Side-chain changes in a nanobody designed against a Deinococcus N-acetyltransferase

The target is a RimJ/RimL family protein N-acetyltransferase from Deinococcus, possibly a single domain of it.

Target sequence: MTLNPTHLPVPTELVTPRFALRRQQLTDNAVDYDAVMDSQGDLRIWSDSTWPEDTFTLKENAQDLAMHIGEHDRDEAYGFSIFSADQGQFLGSLYVNQVAPFIDNYRTDSQTAERLKQVDARVEYWLRRGVDRAFEMEFLRAVQAWMVEAWWFQRVAFGSRRGMHEQRGRYEAAGMTELAQLIAKEGERRFHFHT

Starting nanobody, numbered sequentially along the chain: QVQLQESGGGLVQPGGSLRLSCAASGFTFSNYPMRWYRQAPGEEREFVAFILSDGSETNYADSVKGRFTISRDNGKNTLYLQMNSLKPEDTAVYFCVATDRGFARSWGQGTQVTVSS

Computed backbone of the complex, before any changes:
């Protein structure tokens, strides 16, 4: 399964006066890990899981990055590191992911599945603890524009998990509406799609 | 199709032992770090143990450290959890998971472990 069946050029960067995105690299591991462990509470909400655990290690993080890089090489998903514009600070990660294989992990009725067929990719991202609210909105609007202007997707949806209430508020402030929700096969976990 | 299938659960007395297995198919098992999670009725899933793709590092939740041992056999595409000195609070459904930044790439169906006197 691929995001790029026609082998179009994959965007390599997004550069603005405030921040830059570029493809994840294994040499990002130390700064990525530091940001992850500095943002544990927010990331447990983002992932809707116990990750990152207090015992999460630098070596574990390197395996996650290696997996993302391999997927990027195969057009299965795309992962980007986010930096401040002066590139002195690592700020988080952004992922462009497939929809269809993701749905298989959830209970999905036929109406929801039909609505999600119009979505070519889902985008998720996190920003490390401490970035201000104005930056978060500026980042989101720039990513929205980038997905429209630089990528071949007809429609992209932004993802969020059950506890990410503020993030859904930001999606709505950026002019998006909720297209669909997925409900976990067990428990109370949900995944929301905004477009 | 990615599949994870747990086995080895059952009813055991406090202080007893069980060995869980997780058979993996449909993906390159040796490329993935693996975790065990557990879920008691009415509770959220909780982390139990972690192992790197090559088996070179492991980590455990404090509540099981010293009692449980995670291992893997990449030649057999199988993950294991040896559980010793079991306590009633270990009662739960146990799941093996291939994970990436907390995202479950695949979940097993789970195997019930019940520890009661």
């Amino acid at each position: 399964m691929t995001l790029n069946p026609t082998h179009l050029p994959v965007p390599t960067e997004l550069v603005t006066p405030r921040f830059a995105l570029r493809r994840q690299q294994l040499t990002d591991n130390a700064v990525d890990y530091d940001a992850v462990m500095d943002s544990q509470g927010d990331l447990r909400i983002w992932s809707d899981s116990t990750w990152p655990e207090d015992t999460f290690t630098l070596k574990e993080n390197a395996q996650d990055l290696a997996m993302h890089i391999g997927e990027h090489d195969r057009d299965e998903a795309y992962g980007f590191s986010i930096f401040s514009a002066d590139q002195g600070q690592f700020l988080g990660s952004l992922y462009v992911n497939q929809v269809a294989p993701f749905i298989d992990n959830y209970r999905t009725d036929s109406q929801t599945a039909e609505r999600l067929k119009q979505v070519d990719a889902r985008v998720e991202y996190w920003l490390r603890r401490g970035v201000d609210r104005a930056f978060e909105m500026e980042f989101l609007r720039a990513v929205q524009a980038w997905m429209v202007e630089a990528w071949w997707f007809q429609r992209v949806a932004f993802g969020s998990r059950r506890g990410m209430h503020e993030q859904r508020g930001r999606y709505e402030a950026a002019g998006m509406t909720e297209l669909a929700q997925l409900i976990a096969k067990e428990g109370e976990r949900r995944f929301h799609f905004h477009t | 199709q990615v599949q994870l299938q747990e086995s080895g659960g059952g009813l055991v007395q406090p202080g007893g032992s069980l060995r869980l297995s997780c058979a993996a198919s449909g993906f390159t098992f040796s490329n993935y770090p693996m975790r065990w999670y557990r879920q008691a009725p009415g509770e959220e899933r909780e982390f139990v143990a972690f192992i790197l793709s090559d088996g070179s590092e492991t980590n455990y939740a404090d509540s099981v450290k010293g009692r449980f041992t995670i291992s893997r056999d990449n030649g057999k595409n199988t993950l294991y959890l040896q559980m010793n000195s079991l306590k009633p609070e270990d009662t739960a459904v146990y799941f093996c998971v291939a994970t990436d930044r907390g995202f479950a790439r695949s979940w097993g169906q789970g195997t019930q472990v019940t520890v009661s006197s």

All structures and effects described here are computed, and none is measured by experiment.

Trial 1 puts tyrosine in place of Ser106, a binder CDR3 residue with no steady contact to the target. The predicted call is better binding than the starting design. Tyr106 only grazes target Asn105, so the contacts offer little explanation for the gain. The variant becomes the baseline, the best design so far, on which the next change is made.

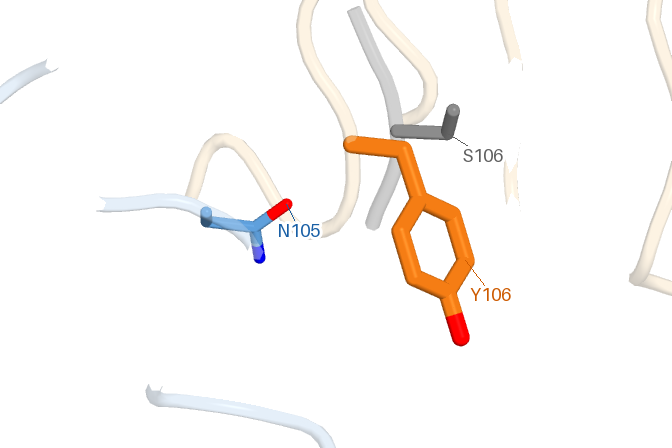
Tyrosine in place of Ser106 near target Asn105, with the old side chain in gray, the new one in orange and the target in blue. The close-ups each come from a single predicted structure, whose polar contacts are dashed; the text goes by what most predictions agree on, which may be fewer bonds.

Trial 2 puts threonine in place of Arg35 in CDR1, which forms salt bridges with target Glu53 and Glu60. Applied to this binder, the change is predicted to be highly detrimental, and it is not kept. The variant cannot be placed on the target with confidence. A short, neutral threonine has neither the reach nor the charge of arginine, which suggests that pairing with this acidic patch helps anchor the binder.

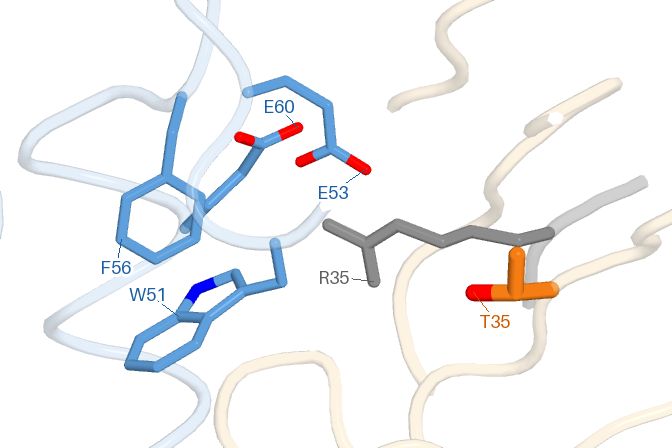
Threonine in place of Arg35, with target Trp51, Glu53, Phe56 and Glu60.

Trial 3 puts histidine in place of Arg105 in CDR3, which makes a salt bridge with target Glu71 and a backbone hydrogen bond to target Asn105. The variant's predicted affinity is lower than the baseline's, so arginine stays. No reliable binding orientation emerges. Histidine is shorter and mostly uncharged at neutral pH, and is probably a poor substitute as a partner for Glu71.

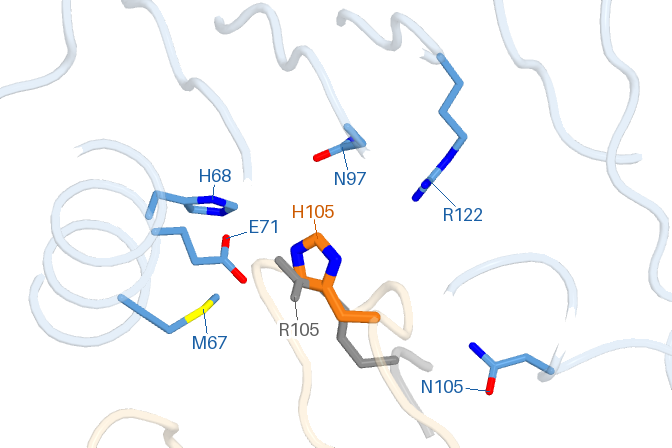
Histidine in place of Arg105, with target residues including Glu71, Asn97, Asn105 and Arg122.

Trial 4 puts serine in place of Gly102 in CDR3, whose backbone hydrogen-bonds to target Ser49. Binding of this variant is computed to be much weaker than that of the baseline, and glycine is retained. The geometry of the complex is uncertain, so no new contacts can be assigned. The loop may need a backbone conformation that favors glycine, or there may be no room for a side chain.

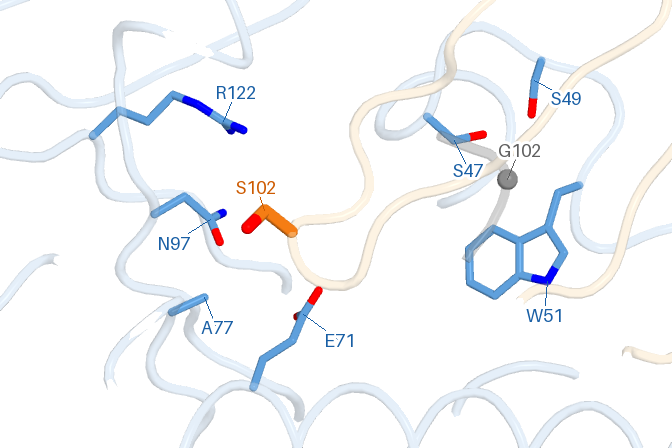
Serine in place of Gly102, with the variant laid onto the earlier design's pose near target Ser47, Ser49 and Trp51.

Trial 5 puts glycine in place of Leu52 in CDR2, which rests against Lys59, Glu60 and Gln63 on a target helix. Against the baseline, the predicted advantage goes to the variant by a wide margin. Gly52 itself only brushes Gln63, but contacts shift elsewhere. Binder Arg35 trades target Glu53 for Asp64, binder Tyr32 gains a hydrogen bond to target Glu71, and binder Phe47 gains a backbone hydrogen bond to target Thr50. Binder Ser53 loses its hydrogen bond to Gln63. Removing the bulky leucine plausibly lets the binder settle more closely against this polar helix. The variant becomes the baseline.

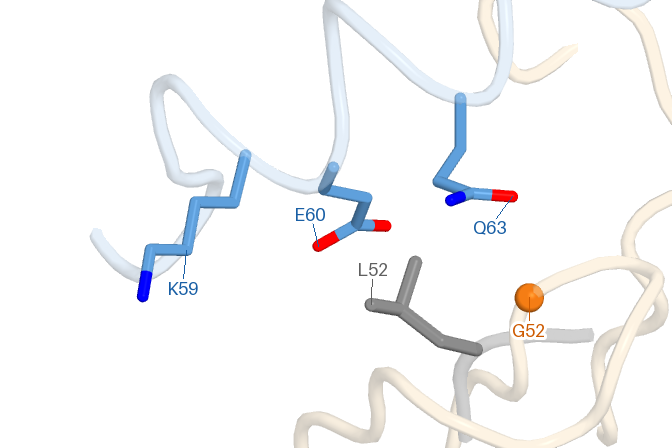
Glycine in place of Leu52, with target Lys59, Glu60 and Gln63.

Trial 6 puts arginine in place of Tyr32 in CDR1 and serine in place of Arg101 in CDR3. Tyr32 touches target Met67 and hydrogen-bonds to Glu71. Arg101 forms a salt bridge with target Asp32, lies against Trp51, His68 and Tyr95, and hydrogen-bonds to Asn61, Ser93 and Tyr95. The predicted call is far worse binding, and neither change is kept. The binder shifts on the target, losing the salt bridge from its framework Glu44 to target Arg162. Arg32 keeps the Met67 contact and pairs with Glu71, while Ser101 hydrogen-bonds to target Glu71 and Asn97. Loss of the extensive Arg101 network is a likely cause, although the two changes are not separated.

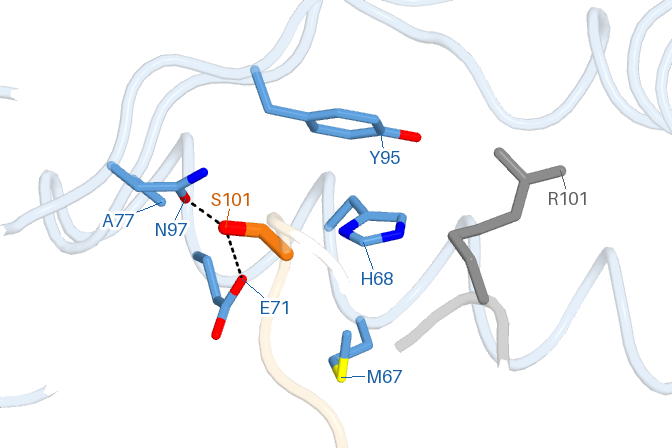
Serine in place of Arg101, with the old binder laid onto the new pose near target His68, Glu71, Tyr95 and Asn97.

Trial 7 puts tyrosine in place of Phe50 in CDR2 and arginine in place of Thr99 in CDR3. Phe50 lies against target Glu60 and Gln63, while Thr99 makes only slight contact with target Asp64 and Met67. Together the changes are predicted to be detrimental to binding, and both are dropped. Tyr50 keeps the same partners. Arg99 touches Met67, forms a salt bridge with target Glu71 and hydrogen-bonds to Asn97, but it also approaches the positive Arg122. Binder Arg101 loses its packing against target His68 and Tyr95. Repulsion and a disturbed CDR3 may outweigh the new bonds, though the tyrosine could also contribute.

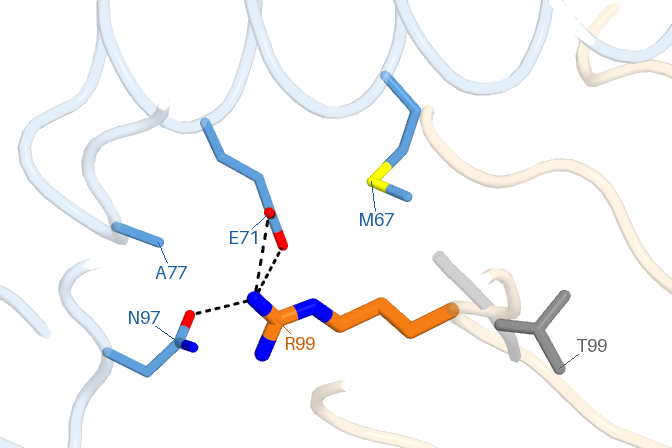
Arginine in place of Thr99, with target Met67, Glu71, Ala77 and Asn97.

Trial 8 puts valine in place of Gly52, which grazes target Gln63, and isoleucine in place of Asp100 in CDR3. Asp100 touches target Met67 and His68 and sits near the like-charged Glu71. The variant's predicted affinity is far lower, so the baseline stands. Val52 meets Gln63, and Ile100 contacts target Asp64, Met67 and His68. Binder Arg35 loses target Glu60 and returns to Glu53, its partner when leucine occupied position 52. This hints that renewed bulk undoes the closer fit, but the isoleucine may share the responsibility.

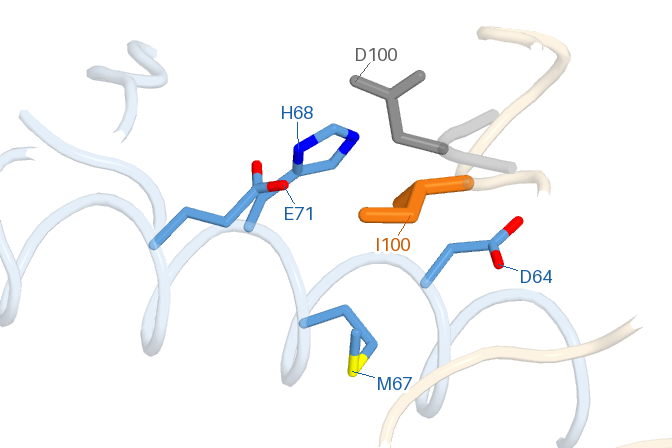
Isoleucine in place of Asp100, with target Asp64, Met67, His68 and Glu71.

Trial 9 puts valine in place of Pro33 in CDR1 and threonine in place of Asp100. Pro33 rests on target Gln63 and Met67, and Asp100 again lies against Met67 and His68, close to Glu71. Binding of this variant is computed to be stronger than that of the baseline. Val33 keeps the partners of the proline. Thr100 contacts target Asp64, Met67 and His68 and hydrogen-bonds to His68, while binder Phe103 moves from target Arg161 toward His68 and Glu124. Removing a negative charge from these acidic surroundings probably helps, but this trial alone cannot apportion the gain. Both changes enter the baseline.

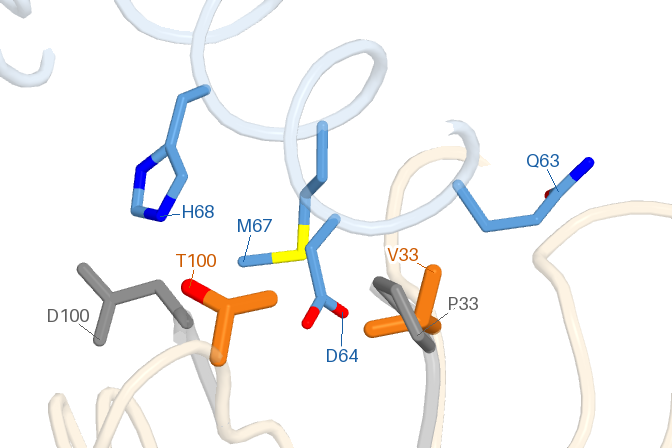
Threonine in place of Asp100 and valine in place of Pro33, with target Gln63, Asp64, Met67 and His68.

Trial 10 puts aspartate back in place of Thr100 and leaves Val33 as it is. Thr100 touches target Asp64, Met67 and His68, with a hydrogen bond to the histidine. Here the predicted advantage goes to the baseline, and threonine stays. Asp100 also hydrogen-bonds to His68, but it loses the Asp64 contact and brings a negative charge near Glu71. Binder Phe103 gives up target His68, Tyr95 and Glu124. This single change shows that the predictions prefer threonine to aspartate, probably because it keeps the hydrogen bond without the repulsion. The contribution of Val33 remains unresolved.

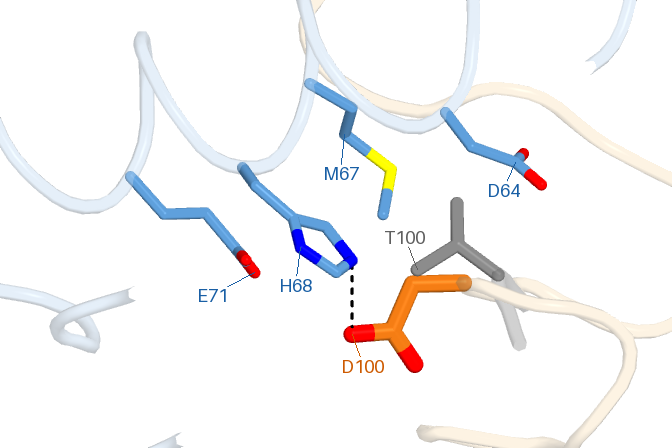
Aspartate in place of Thr100, with target Asp64, Met67, His68 and Glu71.

Trial 11 puts histidine in place of Phe103 in CDR3, which lies among target Trp46, His68, Tyr95 and Glu124. The predicted call is essentially no difference, and the baseline is unchanged. His103 keeps the Trp46 contact, touches target Ser47 and Arg161, and hydrogen-bonds to Arg161. The site seems to accept either ring, with the polar contact perhaps offsetting the lost packing.

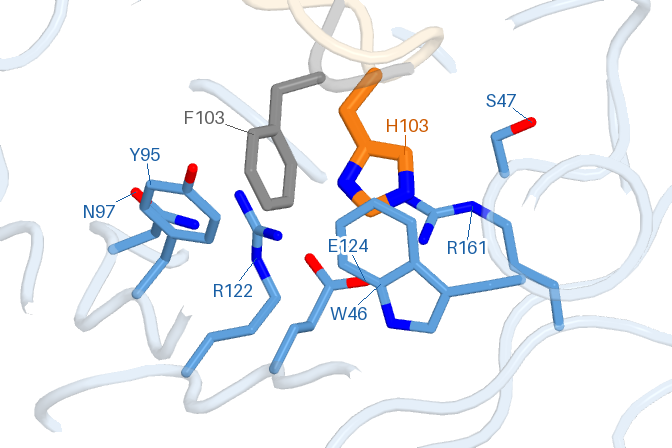
Histidine in place of Phe103, with target residues including Trp46, Ser47, Tyr95, Glu124 and Arg161.

Trial 12 puts threonine in place of Phe50, whose ring covers target Glu60 and Gln63. Applied alone, this change is predicted to be highly detrimental to binding, and it is discarded. Binder Thr50 scarcely reaches Glu60, and binder Arg35 loses its salt bridges to both Glu60 and Asp64, pairing with target Glu53 instead. The phenyl ring may therefore both fill space against the helix and support the position of Arg35.

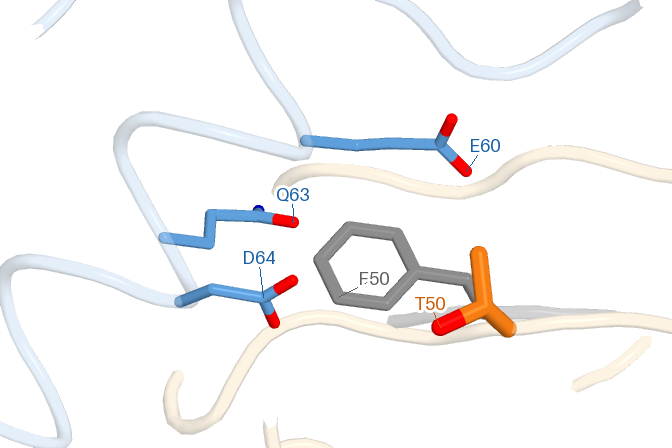
Threonine in place of Phe50, with target Glu60, Gln63 and Asp64.

Trial 13 puts leucine in place of Asn59 in CDR2, which hydrogen-bonds to target Glu60 and to the backbone of target Thr55. Predicted affinity is lower than the baseline's, and asparagine is retained. Leu59 touches Glu60 but makes neither bond, and binder Phe47 loses its backbone hydrogen bond to target Thr50. Leucine is similar in size to asparagine, so the missing polar amide is the likely explanation.

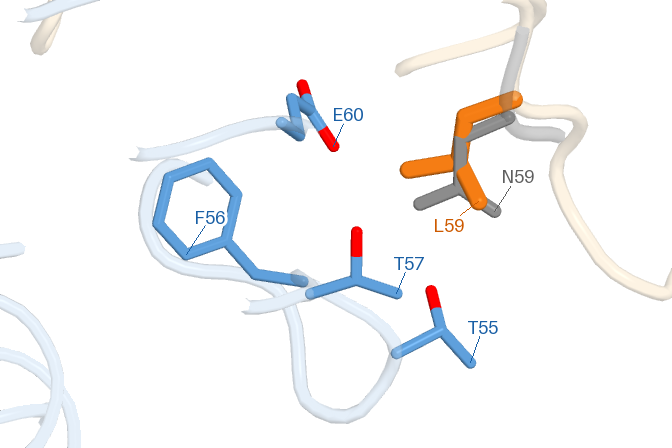
Leucine in place of Asn59, with target Thr55, Phe56, Thr57 and Glu60.

Trial 14 puts glutamine in place of Phe50 and threonine in place of Arg101. Phe50 contacts target Glu60 and Gln63. Arg101 pairs with target Asp32, lies against Trp51 and hydrogen-bonds to Asn61, Ser93 and Tyr95. Binding of this variant is computed to be much weaker than that of the baseline, and neither change is carried forward. The complex has no dependable predicted arrangement. The result agrees with earlier losses involving these positions, but either change or both could account for it.

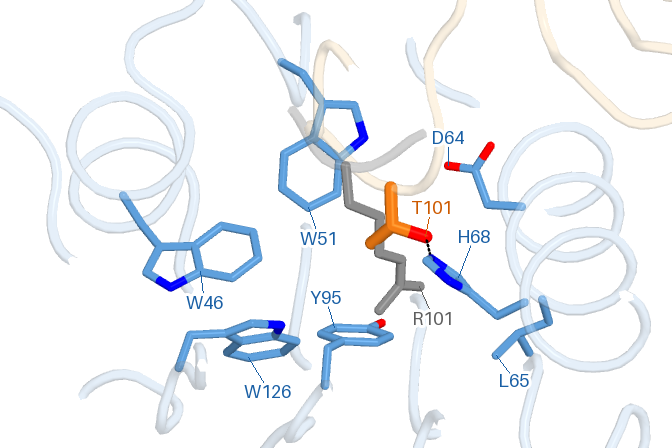
Threonine in place of Arg101, with target residues including Trp51, Asp64, His68 and Tyr95.

Trial 15 puts serine in place of Gly52, which lightly touches target Gln63. Against the baseline, the predicted result is roughly a tie, and glycine stays. Ser52 makes fuller contact with Gln63, while binder Glu57 loses target Lys59. The position appears to need a small residue, though not strictly glycine.

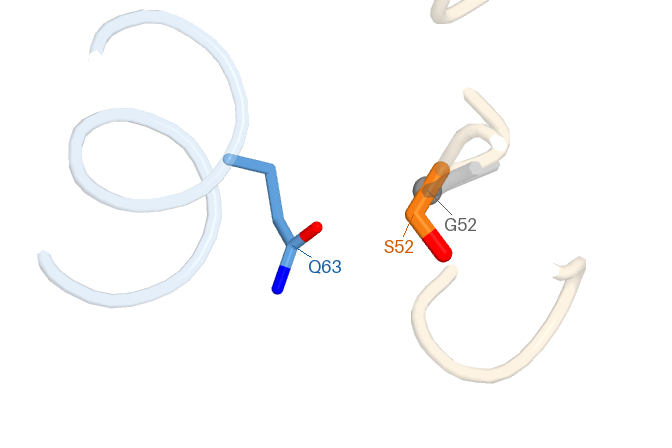
Serine in place of Gly52, with target Gln63.

The best design overall is that of trial 9, which carries Val33, Gly52, Thr100 and Tyr106. It is predicted to bind far better than the starting nanobody, and its interface is modelled with confidence.

Final sequence: QVQLQESGGGLVQPGGSLRLSCAASGFTFSNYVMRWYRQAPGEEREFVAFIGSDGSETNYADSVKGRFTISRDNGKNTLYLQMNSLKPEDTAVYFCVATTRGFARYWGQGTQVTVSS

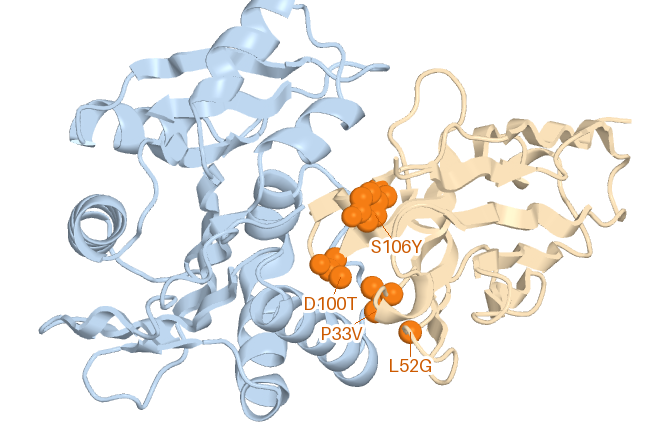
The whole final complex, with the target in pale blue, the binder in pale orange and the side chains that differ from the start as orange spheres.

The predictions favor a binder that meets this target's acidic residues with long, positive side chains: Arg35 for target Glu60 and Asp64, and Arg105 for target Glu71. Binder Arg101, which reaches target Asp32 and a cluster of hydrogen-bonding partners, also appears important, although it is replaced only alongside other changes. Along the target helix from Lys59 to Glu71, the favored binder residues are phenylalanine at 50, glycine or serine at 52, a hydrogen-bonding asparagine at 59 and a neutral, polar threonine at 100. Elsewhere in CDR3, glycine is preferred at 102, either phenylalanine or histidine serves at 103, and tyrosine helps at 106 for reasons that remain unclear.

The predictions disfavor shortening the interface arginines, removing the ring at 50, bulk at 52, leucine at 59, negative charge at 100 and even a small side chain at 102. An added salt bridge does not ensure better predicted binding, since both variants that place a new arginine beside target Glu71, each with a second change, fare worse than their baseline.